# Minibinder substitutions against holo-[acyl-carrier-protein] synthase

The target was holo-[acyl-carrier-protein] synthase from a candidate division WOR-3 bacterium.

Target sequence: MTLFKMISVGVDIVSVRRISFLIEKYGNRFLERVYSKRERNYCNGKKDPPICFAGKFAAKEAVIKALSLKNVSLKNIEILNSDGAPFVVVNGEVINGVSISVSHERDFAVAVCAFIKEV

Starting binder sequence: SEEEEIEEAQELTGTLAVLHPGKSPEELKKIFRQTAPDFPPGIVEAVLRYFAYAKERGLLPEEYR

Predicted structure:
Amino acid sequence: MTLFKMISVGVDIVSVRRISFLIEKYGNRFLERVYSKRERNYCNGKKDPPICFAGKFAAKEAVIKALSLKNVSLKNIEILNSDGAPFVVVNGEVINGVSISVSHERDFAVAVCAFIKEV
Amino acid sequence: SEEEEIEEAQELTGTLAVLHPGKSPEELKKIFRQTAPDFPPGIVEAVLRYFAYAKERGLLPEEYR
């Protein structure tokens, strides 16, 4: 019997302006609900934090779709960086076999997550 | 308290509606459960029912359209 690799893909697009609106309206209540402390520290160090937060939100949604996650709080789906490369932590565990890419264009951030699983 | 849980659920519902434009109340309820699975289901149901009613009647602030 031959084992095959399957690719699961998730994609999401997020408005930066809508993220900015939520930051202005709810402040830390919004950010602490959706992002981990590590993610907030990372984005708040950027020149334009709402762009960073929008990219991470899109990436979290893409991960949910690619991994078919259920009942996991968004702040517990961490999009982190090590040596310049993104990696994913879910409920404190690093997820292997995923690749994340994020791109921005004016008011939008788009993220793709590819997950390779062996069948 | 129950009152604080209701207010928090209303804020999260509005947040999710802003981030997920065009989603039905049923779709928003699924997203809510994914985002905050520890909320009491009865509170989530009541909050989403009111949100759907208010949206249909044009009672929501313009930011949530």

All structures and binding effects reported here came from computational prediction, not measurement.

## Helix 1, helix 2 and the loops after them

Step 1 substituted E to I at position 11, H to F at 20, Q to M at 34 and A to L at 36. E11 had touched target Y26 and R29, H20 had hydrogen-bonded to target E61, Q34 had lain along target residues 70 to 72, and A36 had grazed target S73. Computed binding went down, and no reliable pose emerged. Losing several polar side chains may have contributed, but none could be singled out.

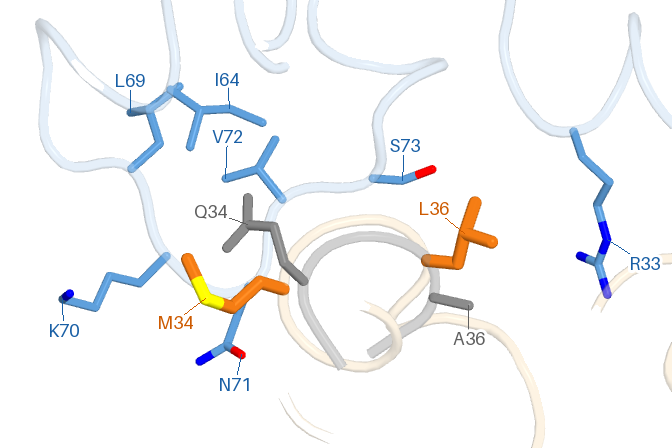
Q to M at 34 and A to L at 36 near target R33, I64 and L69 to S73, with old side chains gray, new ones orange and target residues blue. Each close-up shows one of several predicted models, with close polar atoms joined by dashes; the text goes by what most predictions agree on, which may be fewer bonds.

Step 2 changed Q to R at position 34, in helix 2, where glutamine had rested on target K70 and hydrogen-bonded to the backbone of N71 and V72. Predicted binding held level, and the start remained the running best. The arginine formed a salt bridge with target E61 and leaned on I64, perhaps only compensating for the contacts it gave up.

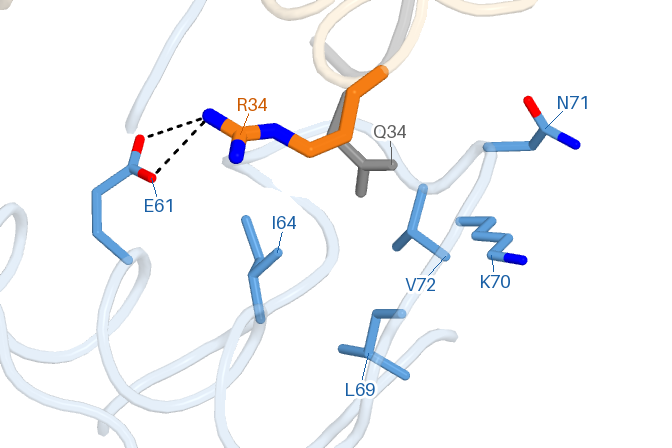
Q to R at 34 with target E61, I64 and L69 to V72.

Step 3 changed D to E at position 38, a loop residue with no lasting target contact. The variant was predicted to bind better and became the running best. E38 hydrogen-bonded to target S73, probably because the extra methylene gave it the reach. Binder T35 lost its own bond to S73, while binder Q34 gained a backbone bond with target N71.

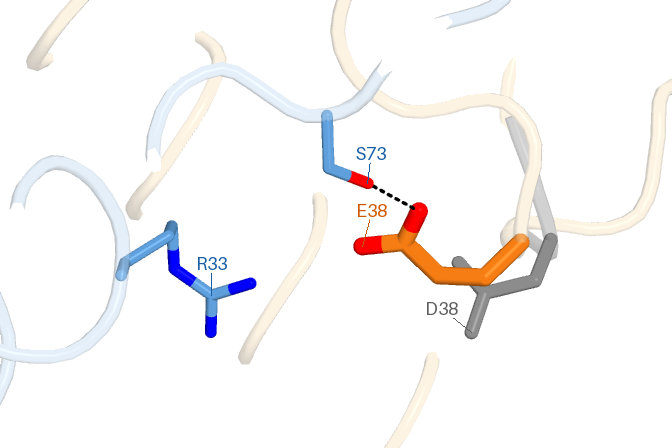
D to E at 38 with target R33 and S73.

Step 4 changed V to D at position 18, in helix 1, where valine had nestled against target R18, F21 and L22. Computed binding fell sharply, and the binder could not be placed with confidence. Despite the nearby arginine, this patch probably needed a nonpolar partner, since burying a carboxylate against phenylalanine and leucine is costly.

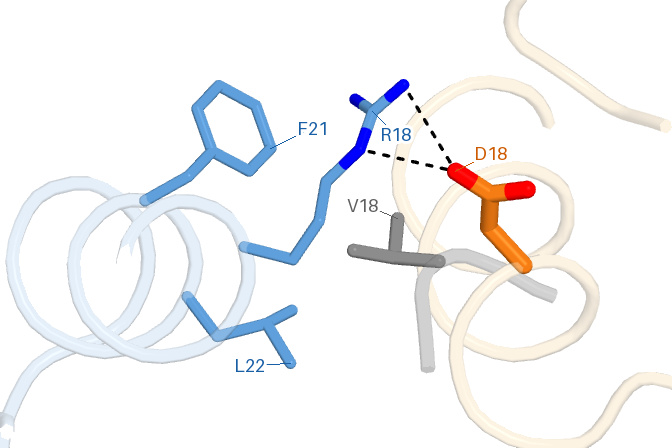
V to D at 18 with target R18, F21 and L22.

Step 5 changed Q to L at position 34, whose backbone had paired with target N71 and V72. The variant underperformed in silico and was dropped. Leucine kept both bonds and touched target K70, so the contacts did not explain the decline.

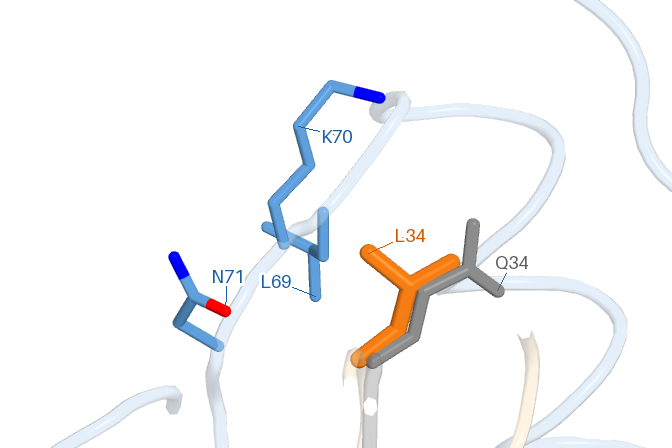
Q to L at 34 with target L69, K70 and N71.

## The helix 1 face and its flanking loops

Step 6 changed T to I at position 15, which had sat against target L22 and F30. Computed binding barely moved, and the running best stood. Isoleucine also reached target Y26, but binder H20 lost contact with target F57, which may have offset the added packing.

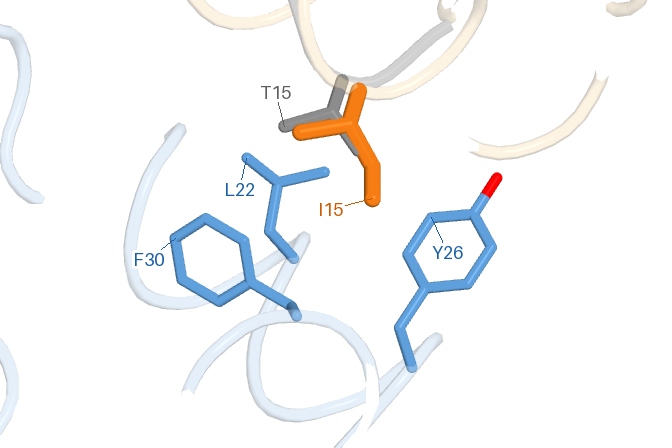
T to I at 15 with target L22, Y26 and F30.

Step 7 combined V to T at position 18, L to P at 19, A to G at 36 and E to Y at 63. On the target, V18 had touched R18, F21 and L22, and L19 had touched I19, L22 and F57. A36 had brushed target S73, and E63 had rested on target F21. The set was predicted to weaken binding greatly and gave no trustworthy pose. Proline, which disrupts helices, was a plausible but unisolated cause.

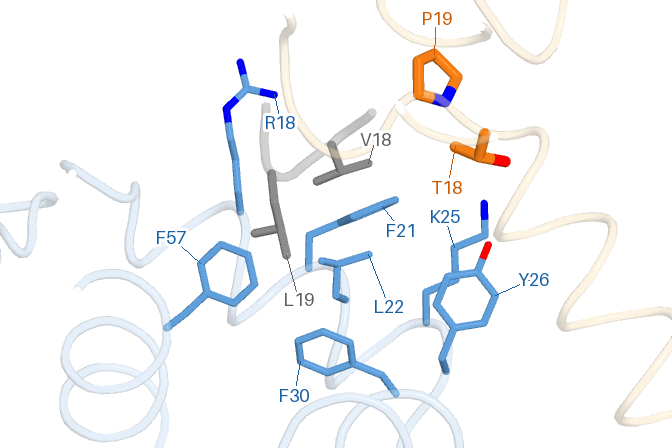
L to P at 19 and V to T at 18, overlaid on the earlier pose, with target R18, F21, L22, K25, Y26, F30 and F57.

Step 8 made E to L at position 11, L to Y at 12, F to S at 39 and Y to H at 64. E11 had touched target Y26 and paired with R29, F39 had lain on target R33 with L12 at its edge, and Y64 had hydrogen-bonded to target K25 and Y26. The variant was predicted to bind worse, and its placement was uncertain. Removing the salt bridge or the ring beside target R33 could each have mattered.

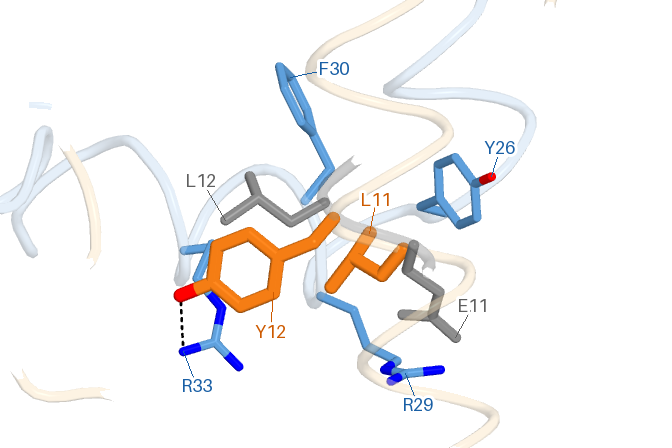
E to L at 11 and L to Y at 12 with target Y26, R29, F30 and R33.

Step 9 paired L to A at position 19 with P to S at 37. Leucine had contacted target I19, L22 and F57, and proline had rested on target N71 and V72. Computed binding dropped steeply, with no dependable pose. Alanine may have left a hydrophobic hollow unfilled, or serine may have loosened the loop.

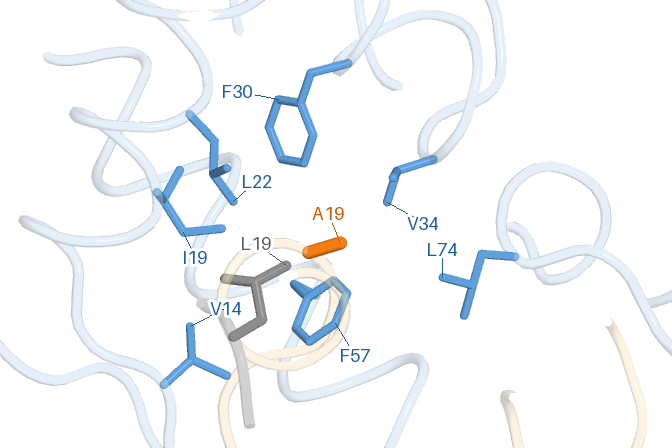
L to A at 19, overlaid on the earlier pose, with target residues including I19, L22, F30 and F57.

Step 10 combined L to F at position 12, T to I at 15 and Q to R at 34. L12 had only skimmed target R33, T15 had touched target L22 and F30, and Q34 had paired with the target backbone at N71 and V72. The variant strongly outperformed in silico and became the running best.

F12 settled against target R33, and I15 added target Y26. Binder R34 kept the backbone pairing while reaching target E61 and I64. Binder E11 gained packing on target R29, and binder H20 let go of target F57 and E61. The substitutions at 15 and 34 had each been neutral alone, so the gain may have come from the aromatic ring meeting arginine or from the combination; F12 was never tested alone.

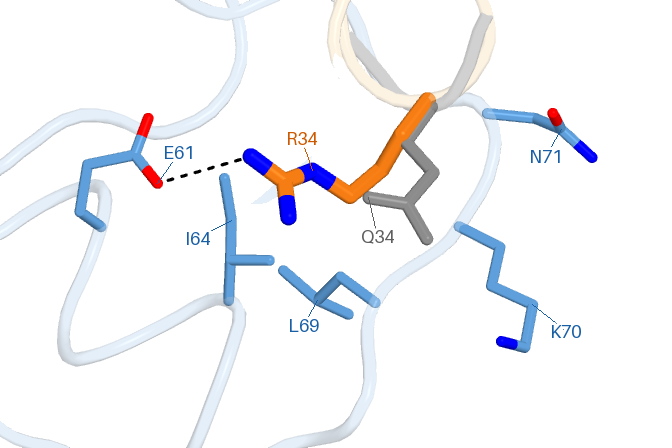
Q to R at 34 with target E61, I64 and L69 to N71.

## Around target Y26, R33 and S73

Step 11 made F to M at position 12, R to K at 33, P to I at 37 and Y to L at 64. F12 had lain on target R33, binder R33 had grazed target N71, P37 had touched target N71 and V72, and Y64 had hydrogen-bonded to target K25 and Y26. The variant was predicted to bind much worse and had no settled pose. Losing the aromatic rings or the rigid proline could have been responsible.

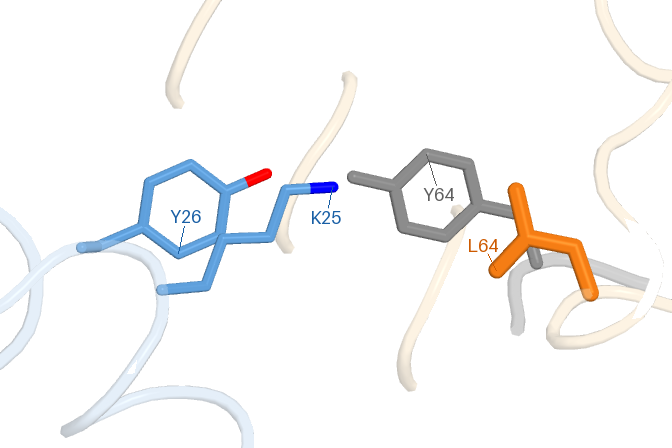
Y to L at 64, overlaid on the earlier pose, with target K25 and Y26.

Step 12 paired G to L at position 14 with R to K at 33. Glycine had made no regular target contact, and binder R33 had only brushed target N71. Computed binding went up, and both substitutions joined the running best. L14 just reached target Y26 and K33 still brushed N71, while binder E63 and Y64 lost their bonds to target K25. These contacts did not explain the gain, although replacing glycine may have steadied helix 1.

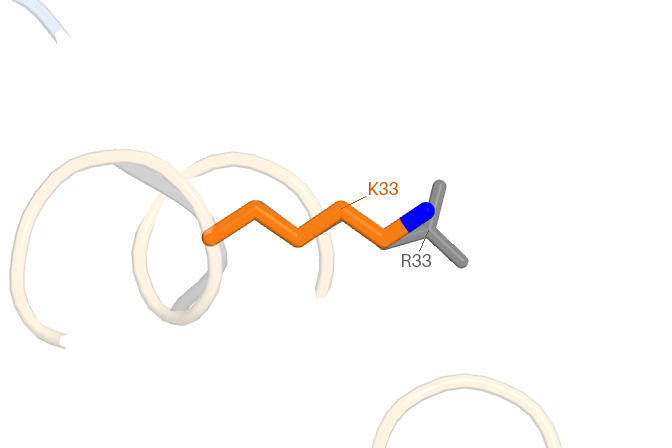
R to K at binder position 33, with no target residue near enough to draw.

Step 13 made F to W at position 12, I to A at 15 and Y to K at 64. F12 had touched target R33, I15 had covered target L22, Y26 and F30, and Y64 had hydrogen-bonded to Y26. The variant underperformed badly in silico. Tryptophan spread across target F30, R33, V34 and L74, but A15 retained only L22 and K64 held no contact. Binder R34 lost its backbone pairing, and binder E63 left target F21. The bulkier ring may have shifted the binder, or the losses at 15 and 64 may have outweighed it.

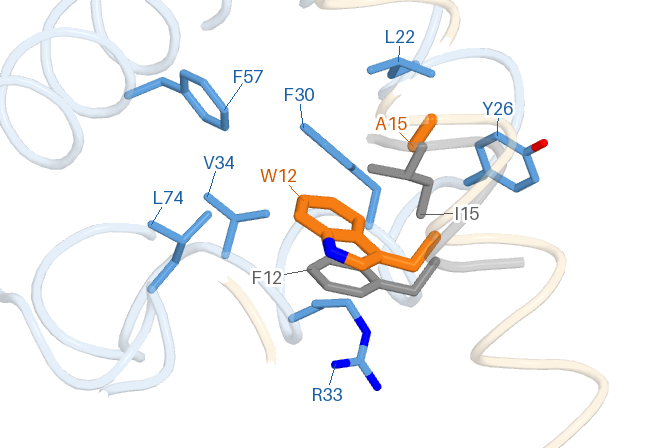
F to W at 12 and I to A at 15 with target L22, Y26, F30, R33, V34, F57 and L74.

Step 14 changed E to N at position 38, where glutamate by then had a salt bridge with target R33 as well as its bond to S73. This was predicted to weaken binding severely. Asparagine only grazed S73. Since the equally short aspartate had also fared worse than glutamate, reach probably mattered here, and charge may have too.

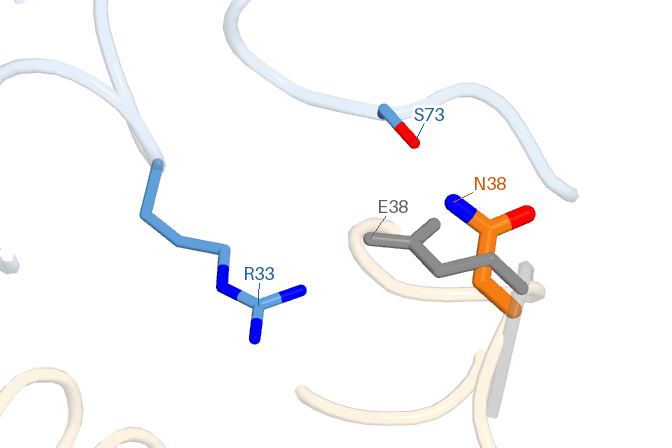
E to N at 38 with target R33 and S73.

Step 15 made F to Y at position 12, L to E at 19, R to L at 34 and E to W at 38. F12 had touched target R33, and L19 target L22 and F57. Binder R34 had engaged target E61, I64, N71 and V72, while E38 had held target R33 and S73. Computed binding went far down, leaving no credible pose. Removing salt bridges and placing a charge on a hydrophobic patch were both plausible causes.

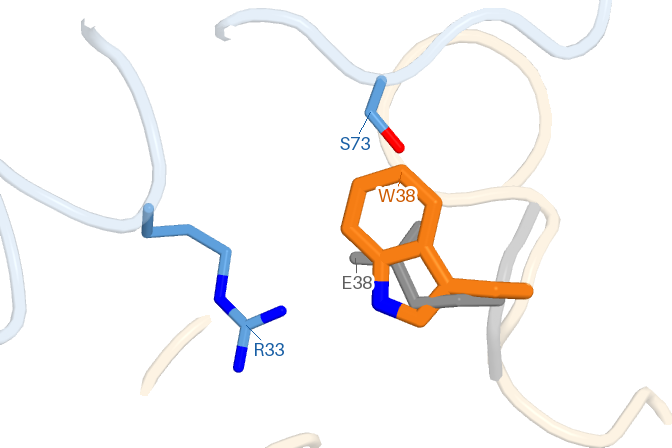
E to W at 38, overlaid on the earlier pose, with target R33 and S73.

## The periphery and the helix 1 contacts

Step 16 made E to A at position 7, F to H at 32, A to R at 46 and R to Q at 65. None of the old residues had touched the target consistently. The variant was predicted to bind better and became the running best. The new residues also stayed clear, although binder P37 gained contact with target S73. Any effect was probably indirect, perhaps through the binder's fold.

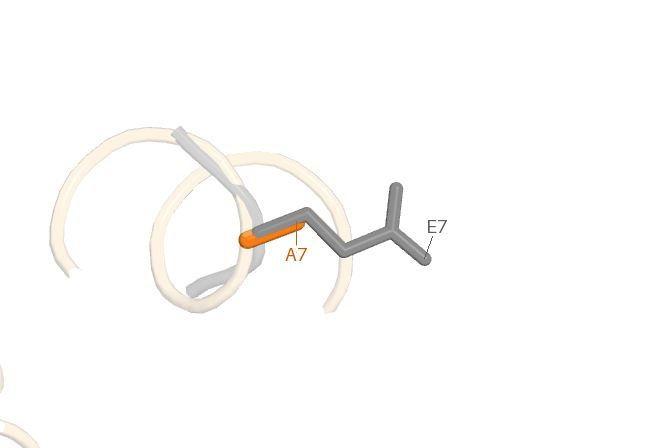
E to A at 7, with no target residue within drawing range.

Step 17 made I to L at position 15, L to Y at 19, E to N at 38 and E to Y at 63. I15 and L19 had together covered target L22, Y26, F30 and F57. E38 had bonded to target R33 and S73, and E63 had rested on target F21. The variant fared much worse in silico, and its pose was unresolved. Asparagine at 38 had already been damaging alone, so the other substitutions could not be judged.

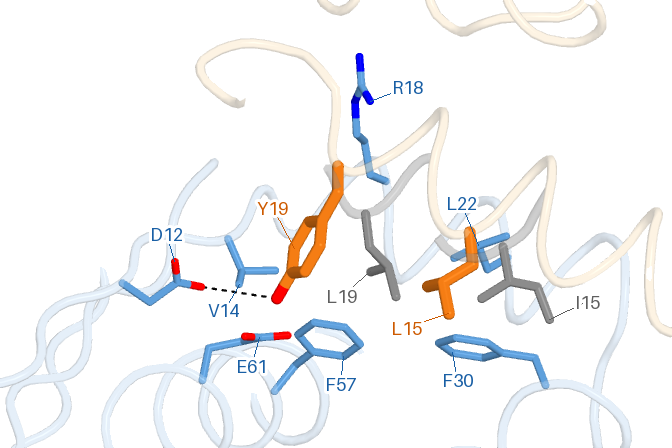
L to Y at 19 and I to L at 15 with target residues including R18, L22, F30, F57 and E61.

Step 18 paired E to A at position 8 with L to F at 48. E8 had formed a salt bridge with target R33, while L48, in helix 3, had no persistent target contact. Computed binding was essentially unchanged, and neither substitution was kept. A8 merely brushed target R33, F48 stayed clear, and binder L19 picked up target I19. The salt bridge seemed dispensable, perhaps because binder E38 also paired with that arginine.

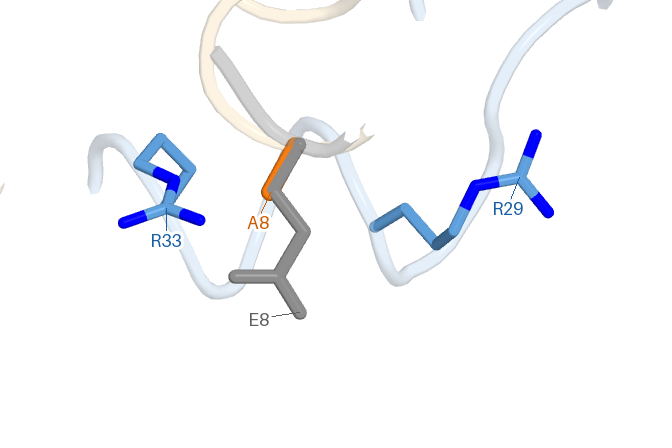
E to A at 8 with target R29 and R33.

## What the predictions favored

The best design came from step 16 and carried the substitutions of steps 3, 10, 12 and 16. It had a confidently modelled interface and was predicted to bind far better than the start.

Final binder sequence: SEEEEIAEAQEFTLILAVLHPGKSPEELKKIHKRTAPEFPPGIVERVLRYFAYAKERGLLPEEYQ

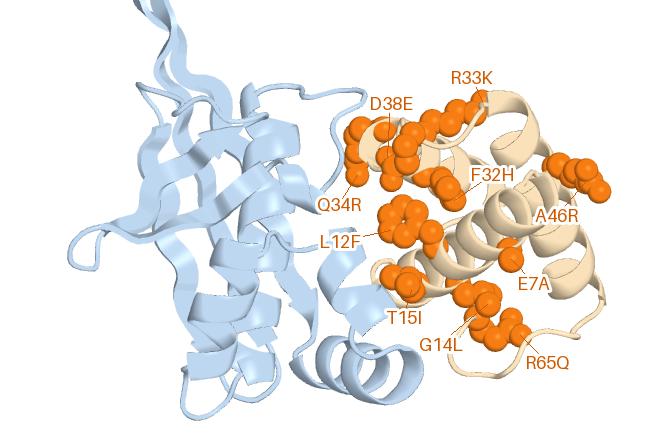
The final complex, with the target pale blue, the binder pale orange and side chains that differ from the start as orange spheres.

The predictions favored a nonpolar helix 1 face, with binder I15, V18 and L19 covering target F21, L22, Y26, F30 and F57. Around target R33 they favored binder F12 and F39, together with a long acidic side chain at 38 that also reached target S73. At binder position 34, arginine paired with target E61 while its backbone bonded to N71 and V72, beside binder P37, although arginine alone brought no gain. Binder E11 and Y64 held target R29 and Y26, but were changed only in groups, so their individual worth remained uncertain.

The clearest things to avoid, by these predictions, were aspartate at binder position 18, a shorter side chain at 38 and leucine in place of glutamine at 34. Every variant that replaced binder L19 also did much worse in silico, though always alongside other substitutions.